A nanobody interface with elongation factor 1-beta

The starting design was a 118-residue nanobody that sat against a largely loop-built surface of elongation factor 1-beta from Halobacterium salinarum. All structures and binding effects described here are model predictions, and experiments might show otherwise.

Target sequence: MSKVAAVLKVMPDSPDIDLDGLEADLSESLPDGAEINGTDTEEVAFGLTALLTTVIVPDDSGGTEAVEDAFGAVDDVESVSVEEVGRL

Starting nanobody sequence: EVQLVESGGGLVQPGGSLTLSCAASGFTSPIKEMAWYRQAPGKKRELVAGVDDGGGTLYMDSVKGRFTISRDNAKNSVYLQMNSLRAEDTAVYYCAANSVDNPKEWYWGQGTLVTVSS

Predicted structure:
Amino acid sequence: MSKVAAVLKVMPDSPDIDLDGLEADLSESLPDGAEINGTDTEEVAFGLTALLTTVIVPDDSGGTEAVEDAFGAVDDVESVSVEEVGRL
Amino acid sequence: EVQLVESGGGLVQPGGSLTLSCAASGFTSPIKEMAWYRQAPGKKRELVAGVDDGGGTLYMDSVKGRFTISRDNAKNSVYLQMNSLRAEDTAVYYCAANSVDNPKEWYWGQGTLVTVSS
Repeated sequence: MSKVAAVLKVMPDSPDIDLDGLEADLSESLPDGAEINGTDTEEVAFGLTALLTTVIVPDDSGGTEAVEDAFGAVDDVESVSVEEVGRL
Repeated sequence: EVQLVESGGGLVQPGGSLTLSCAASGFTSPIKEMAWYRQAPGKKRELVAGVDDGGGTLYMDSVKGRFTISRDNAKNSVYLQMNSLRAEDTAVYYCAANSVDNPKEWYWGQGTLVTVSS
């Protein structure tokens, strides 16, 4: 079964965001068949910290687009960008 | 002692404009990043706009096209031109800055209140 891994950079809208809470909200937003495989943080500009999420999706589900859309709809998310993509 | 002093807040009608100013003093190394944040009652403090020492800027989507950040490095000052103000822009606006030597240490002003109301 082929799968796609992607690193998605989730930018919050606040420096005071609870990143653990954000990660939980992102996990709950995942479409069927997608999972978060790992998370990390990255200090970005102007005092904000981004959440880097590694997501695994089935290769036949249209790639990472559904996850990007779901993450972008989560409260406290300013933007979502794809940093890396690869087949597993 | 590092100080950031905001000015320019006030009461303004919807559709109106304000210019916020922030003067920084007391930094012992060059200022790296300057930013405006805001906090409405009961909400998290949120980034409005930022400008770095190379002139790179960042704006929240909700203020793009309405707000402009600018910086005068000779005066260690940052400005926020706010146009087309809406009730949702009502908040205390904070100036923030860090330095090249300690970029993880952020200094904050006391804030200036902007009220957008009919």

With each chain numbered sequentially, the target's Phe46 lay among the binder's Glu33 and Ala35 (CDR1), Leu47 (framework), Asp52 and Leu58 (CDR2), and Trp106 (CDR3). Its backbone formed hydrogen bonds with binder Glu33 and Tyr37. The binder's Lys44, Arg45 and Lys104 made salt bridges to target Asp76, Asp16 and Glu43, respectively. Each round modified the best design so far, called the reference, and was compared with it.

Round 1 tested E33V, replacing the glutamate that packed against target Phe46 and hydrogen-bonded to its backbone. The predicted result was a loss in binding, and the reference was retained. No reliable pose emerged, possibly because valine cannot supply that hydrogen bond.

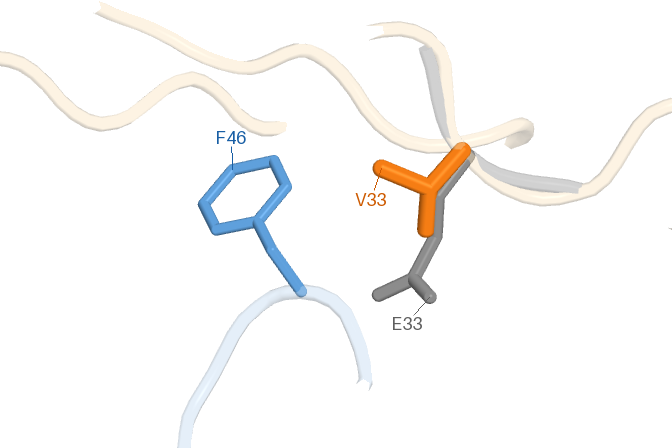
E33V near target Phe46, with the old binder overlaid on the new pose (old side chain gray, new orange, target blue). Here and below, any dashes link polar atoms that lie close in one sampled model; the text counts only contacts that most of the models share.

Round 2 combined M34Y, G50L, K104N and W106T. Met34 (CDR1) and Gly50 (CDR2) had grazed target Phe46, Lys104 had paired with target Glu43, and Trp106 had covered target Phe46 and Gly47. Incorporating the set was predicted to reduce affinity, and it was discarded. The binder could not be placed with confidence. Added bulk, lost charge or lost aromatic surface could each have contributed.

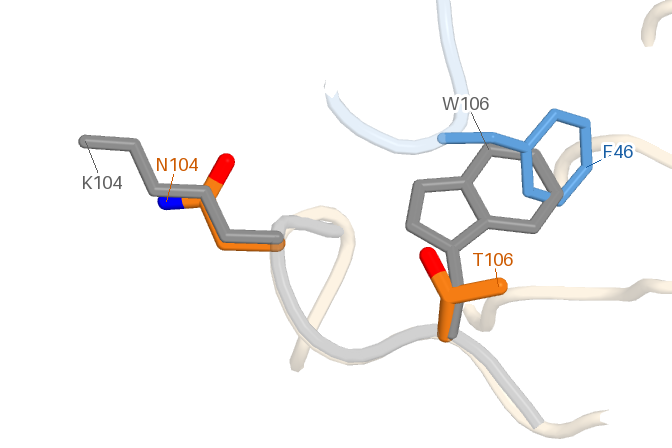
W106T and K104N with target Phe46, the old binder overlaid on the new pose.

Round 3 introduced E33I at the glutamate bonded to the target's Phe46 backbone. Calculations indicated that it disfavored complex formation, so Glu33 stayed. The pose was uncertain, suggesting that a hydrophobic group larger than valine still could not substitute for the polar contact.

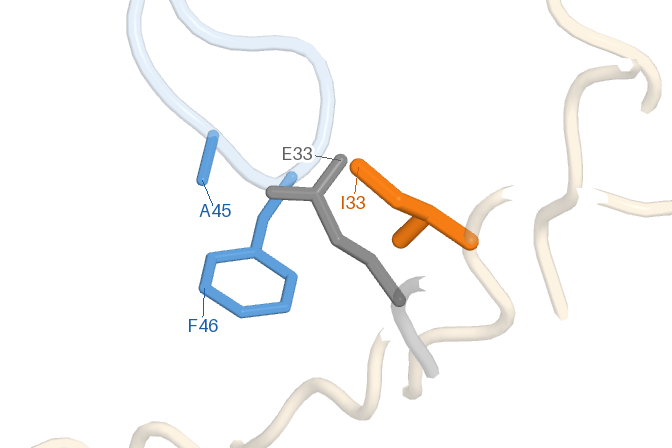
E33I beside target Ala45 and Phe46.

In round 4, A35F enlarged an alanine that rested against target Phe46. The variant was modelled as a weaker binder and set aside. It had no dependable pose, perhaps because the new ring competed for the space occupied by the target's own.

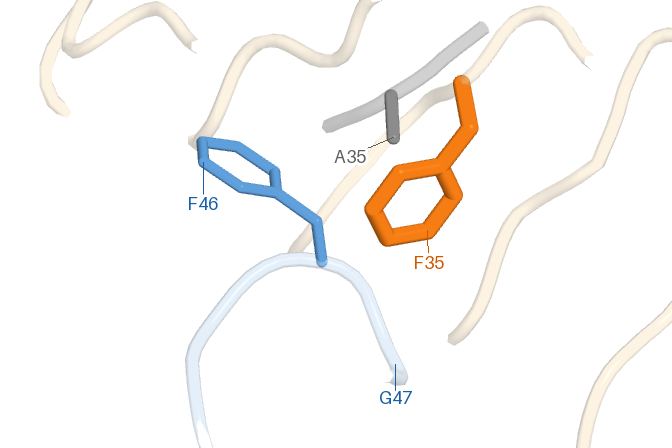
A35F beside target Phe46 and Gly47.

Round 5 applied G50L alone, at the glycine that lightly touched target Phe46. This was predicted to be detrimental to binding and was not kept. No clear binding mode was found. The absence of a side chain here probably left room for the target ring.

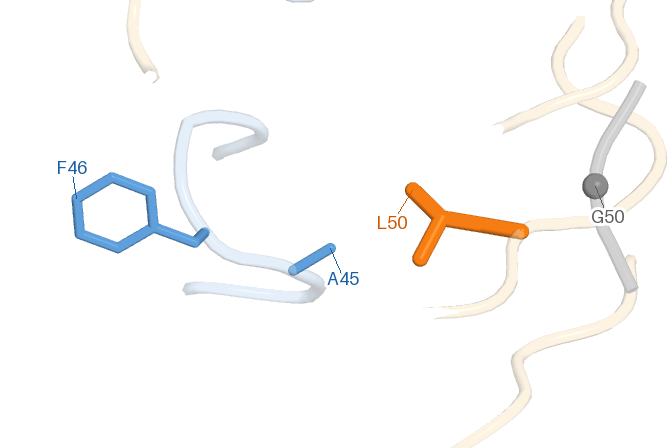
G50L beside target Ala45 and Phe46.

Round 6 combined D52T, L58M, V100I and N102D. Asp52 and Leu58 had packed against target Phe46, whereas Val100 and Asn102 in CDR3 had made no persistent contact. The prediction was a gain in binding, and all four replacements entered the reference. Thr52 and Met58 still met Phe46, while Ile100 and Asp102 stayed off the target. Flexible methionine may have fitted the ring better, but the round isolated no single replacement.

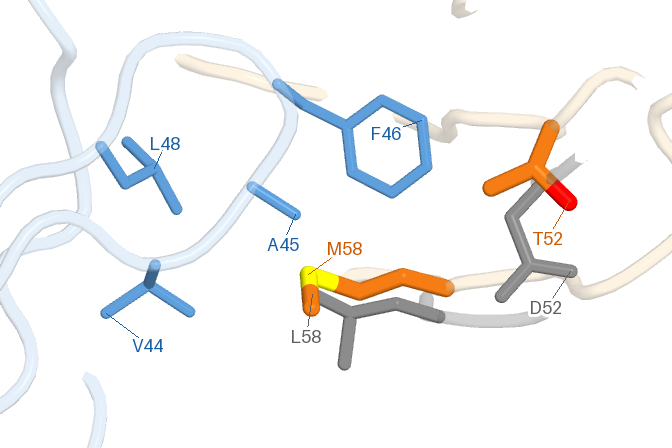
L58M and D52T with target Val44, Ala45, Phe46 and Leu48.

Round 7 paired K32H in CDR1 with T57I in CDR2, where neither old residue had steadily touched the target. Incorporating them was predicted to boost affinity, and both were carried forward. The new residues also lacked stable contacts, leaving the gain unexplained.

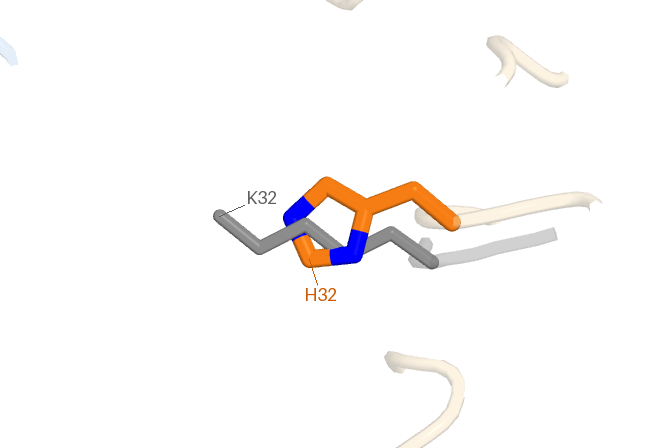
K32H, with no target residue near enough to draw.

In round 8, E33W and V51I replaced the glutamate bonded to target Phe46 and a CDR2 valine that brushed the same residue. Calculations indicated that the pair strongly disfavored complex formation, and it was dropped. No trustworthy pose remained. Loss of the glutamate was a plausible cause, although tryptophan's bulk or Ile51 may have added to it.

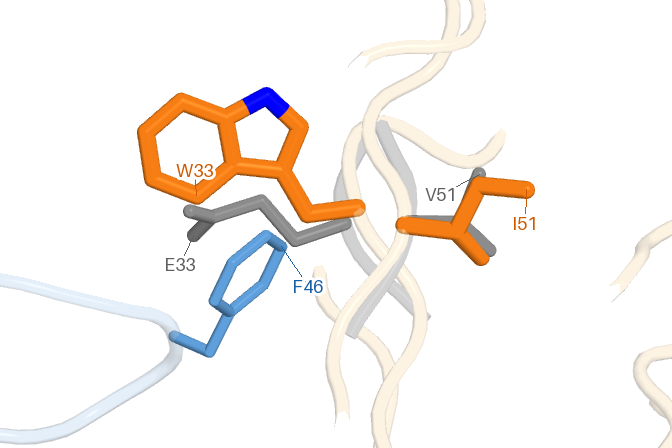
E33W and V51I near target Phe46, the old binder overlaid on the new pose.

Round 9 joined the reversions T52D, I57T and D102N with S99A in CDR3. Of the old residues, only Thr52 had steadily contacted the target, at Phe46. The variant was computed to be a weaker binder, so the reference stood. Asp52 now only skimmed Phe46, and binder Ala35 lost its packing there. The pocket seemed to have loosened, though no one replacement could be blamed.

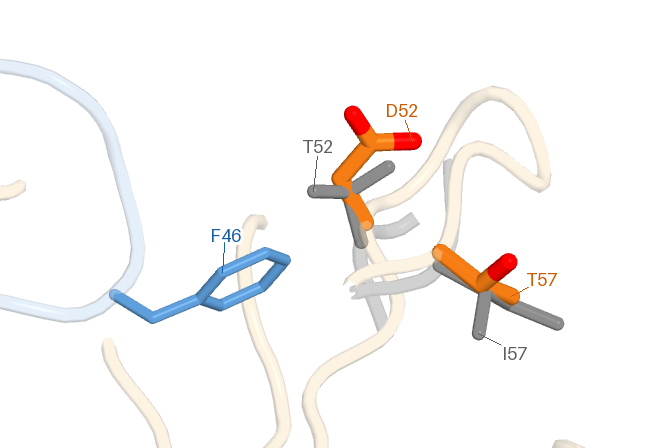
T52D and I57T with target Phe46.

Round 10 repeated E33V on the updated reference, where Glu33 still held the target's Phe46 backbone. It was predicted to be highly detrimental to binding and was rejected. The pose was again unresolved, implying that the intervening changes had not made the hydrogen bond dispensable.

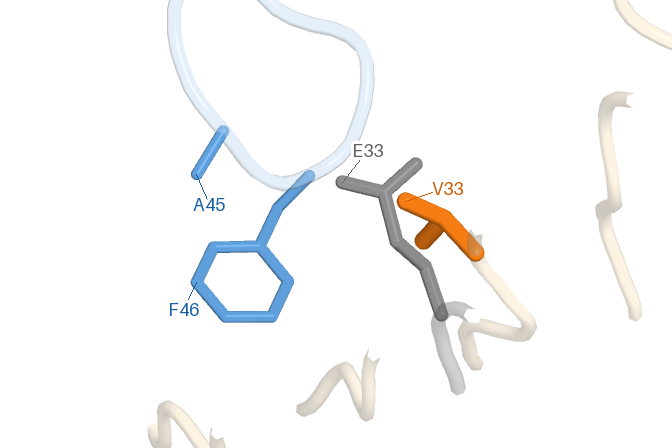
E33V beside target Ala45 and Phe46.

Round 11 revisited G50L, with Gly50 still in marginal contact with target Phe46. The predicted result was a large loss in binding, and glycine was retained. The lack of a credible pose was consistent with leucine crowding the ring.

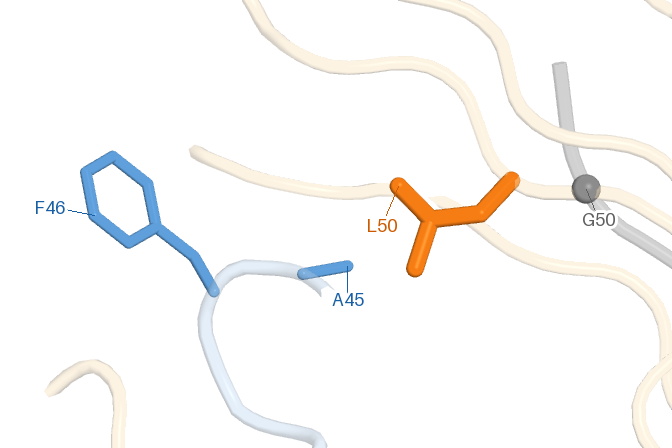
G50L near target Ala45 and Phe46.

Round 12 introduced G50Y and M58Y, where glycine had grazed target Phe46 and methionine had packed against it. Incorporating both was expected to reduce affinity sharply, and neither was kept. The complex could not be modelled confidently. Crowding at position 50 might suffice as an explanation, so the effect of Tyr58 remained unknown.

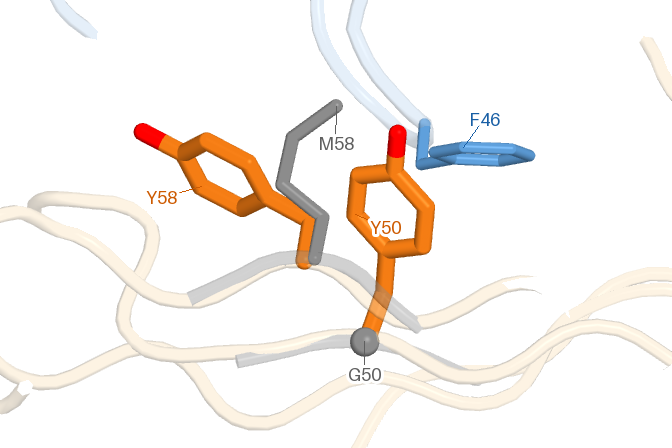
M58Y and G50Y near target Phe46, the old binder overlaid on the new pose.

In round 13, H32G removed a side chain with no lasting target contact. Calculations indicated that this strongly disfavored complex formation, and His32 stayed. Gly32 made no steady contact either, while binder Lys44 gained a salt bridge to target Asp13 and binder Met58 reached target Met11. These contacts did not explain the loss. Glycine may have made CDR1 too flexible next to Glu33.

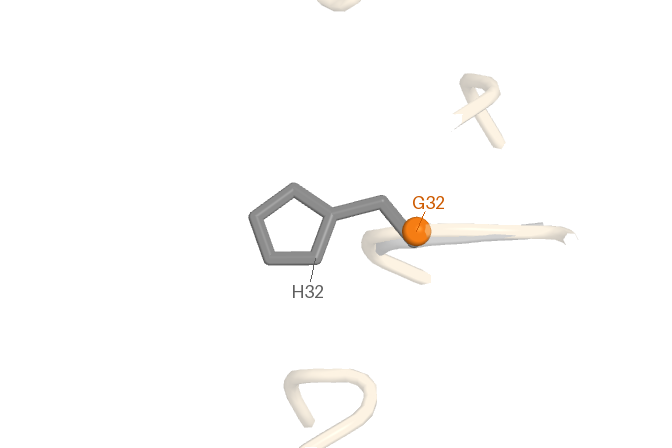
H32G, with no target residue within drawing range.

Round 14 combined E33T and A35L. Both old residues had packed against target Phe46, and Glu33 had also bonded to its backbone. The variant was modelled as a much weaker binder and discarded. It adopted a different pose, with Thr33 scarcely reaching Phe46 and Leu35 lying against target Pro15 and Phe46. A shorter polar residue and a bulkier neighbor probably could not preserve the original fit.

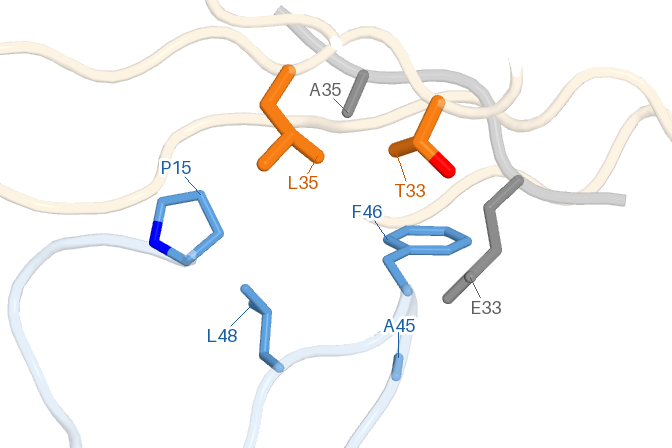
A35L and E33T with target Pro15, Ala45, Phe46 and Leu48.

Round 15 tested T52D alone, at the threonine lying against target Phe46. It was predicted to be roughly neutral for binding, and the reference kept Thr52. Aspartate packed against the same residue, suggesting that position 52 alone explained neither the gain in round 6 nor the loss in round 9.

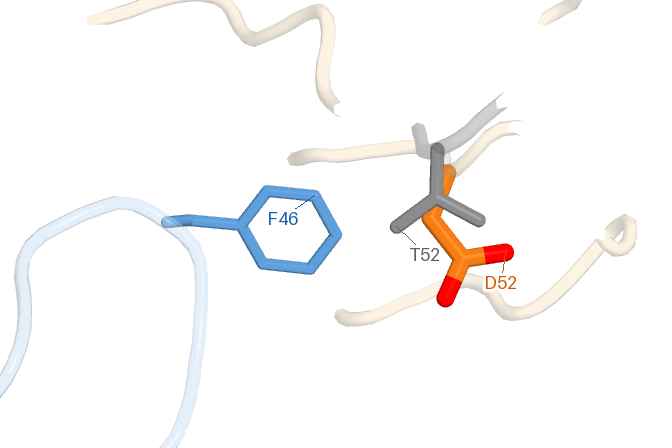
T52D beside target Phe46.

In round 16, W106F replaced the CDR3 tryptophan, which in this reference packed against target Phe46. The prediction was a slight gain in binding, and Phe106 was carried forward. It contacted both Phe46 and Gly47 of the target, so the smaller ring may have settled more closely against that loop.

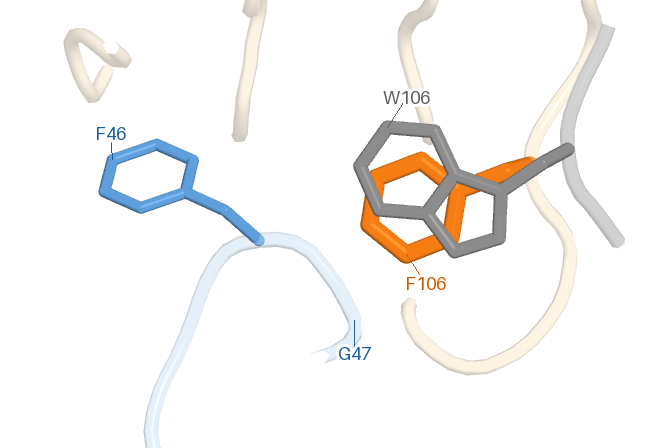
W106F beside target Phe46 and Gly47.

Round 17 applied K104G to a lysine that by then only brushed target Glu43. Incorporating it was predicted to leave affinity about the same, and the reference was unchanged. Gly104 had no stable contact, while binder Lys44 gained packing against target Asp76. The lysine at 104 apparently contributed little at this stage.

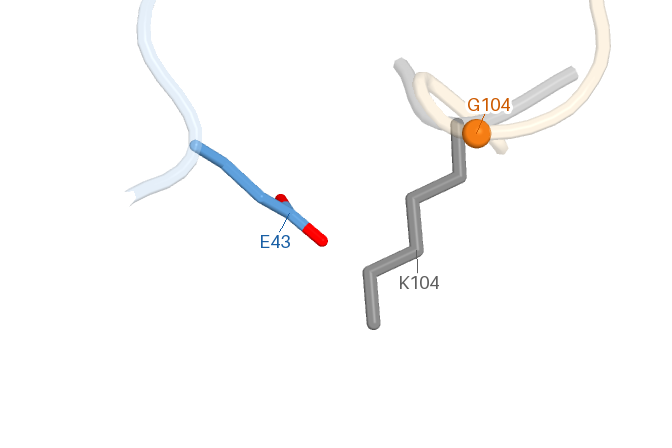
K104G with target Glu43.

Round 18 paired M58E with F106L. Both old residues had lain against target Phe46, and Phe106 also against target Gly47. Calculations indicated that the pair strongly disfavored complex formation, and it was rejected. No convincing pose was obtained. A charge beside the target ring, the loss of the binder's aromatic face, or both could have been responsible.

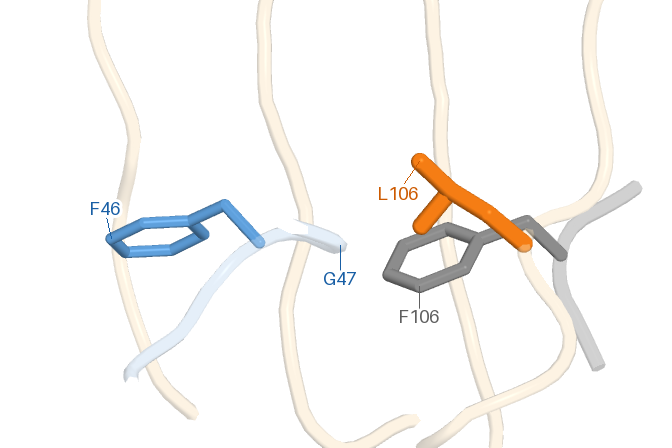
F106L beside target Phe46 and Gly47.

The best design was therefore the reference from round 16, carrying K32H, D52T, T57I, L58M, V100I, N102D and W106F. It was predicted to bind far better than the starting design, with moderate confidence in its interface.

Final sequence: EVQLVESGGGLVQPGGSLTLSCAASGFTSPIHEMAWYRQAPGKKRELVAGVTDGGGIMYMDSVKGRFTISRDNAKNSVYLQMNSLRAEDTAVYYCAANSIDDPKEFYWGQGTLVTVSS

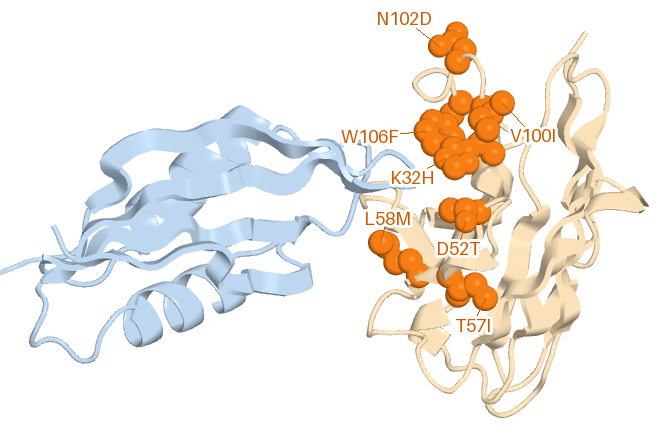
The final complex, with the target pale blue, the binder pale orange and side chains that differ from the start as orange spheres.

Overall, the predictions favored a binder that enclosed target Phe46 without crowding it. This meant Glu33 to bond with the target backbone, small residues at Ala35 and Gly50, a hydrophobic chain such as methionine at 58, and an aromatic ring at 106, where phenylalanine was slightly preferred to tryptophan. The case for hydrophobicity at 58 and aromaticity at 106 rested on combined replacements. Position 52 accepted threonine or aspartate, and Lys104 was dispensable.

The binder's framework supplied the surrounding contacts, although no replacement tested them. Tyr37 bonded to the target's Phe46 backbone, Leu47 packed against target Phe46 and Leu48, and the basic Lys44 and Arg45 paired with target Asp76 and Asp16. The predictions argued against replacing Glu33, adding bulk at 35 or 50, combining an acid at 58 with leucine at 106, and placing glycine at 32, even though that position made no steady contact with the target.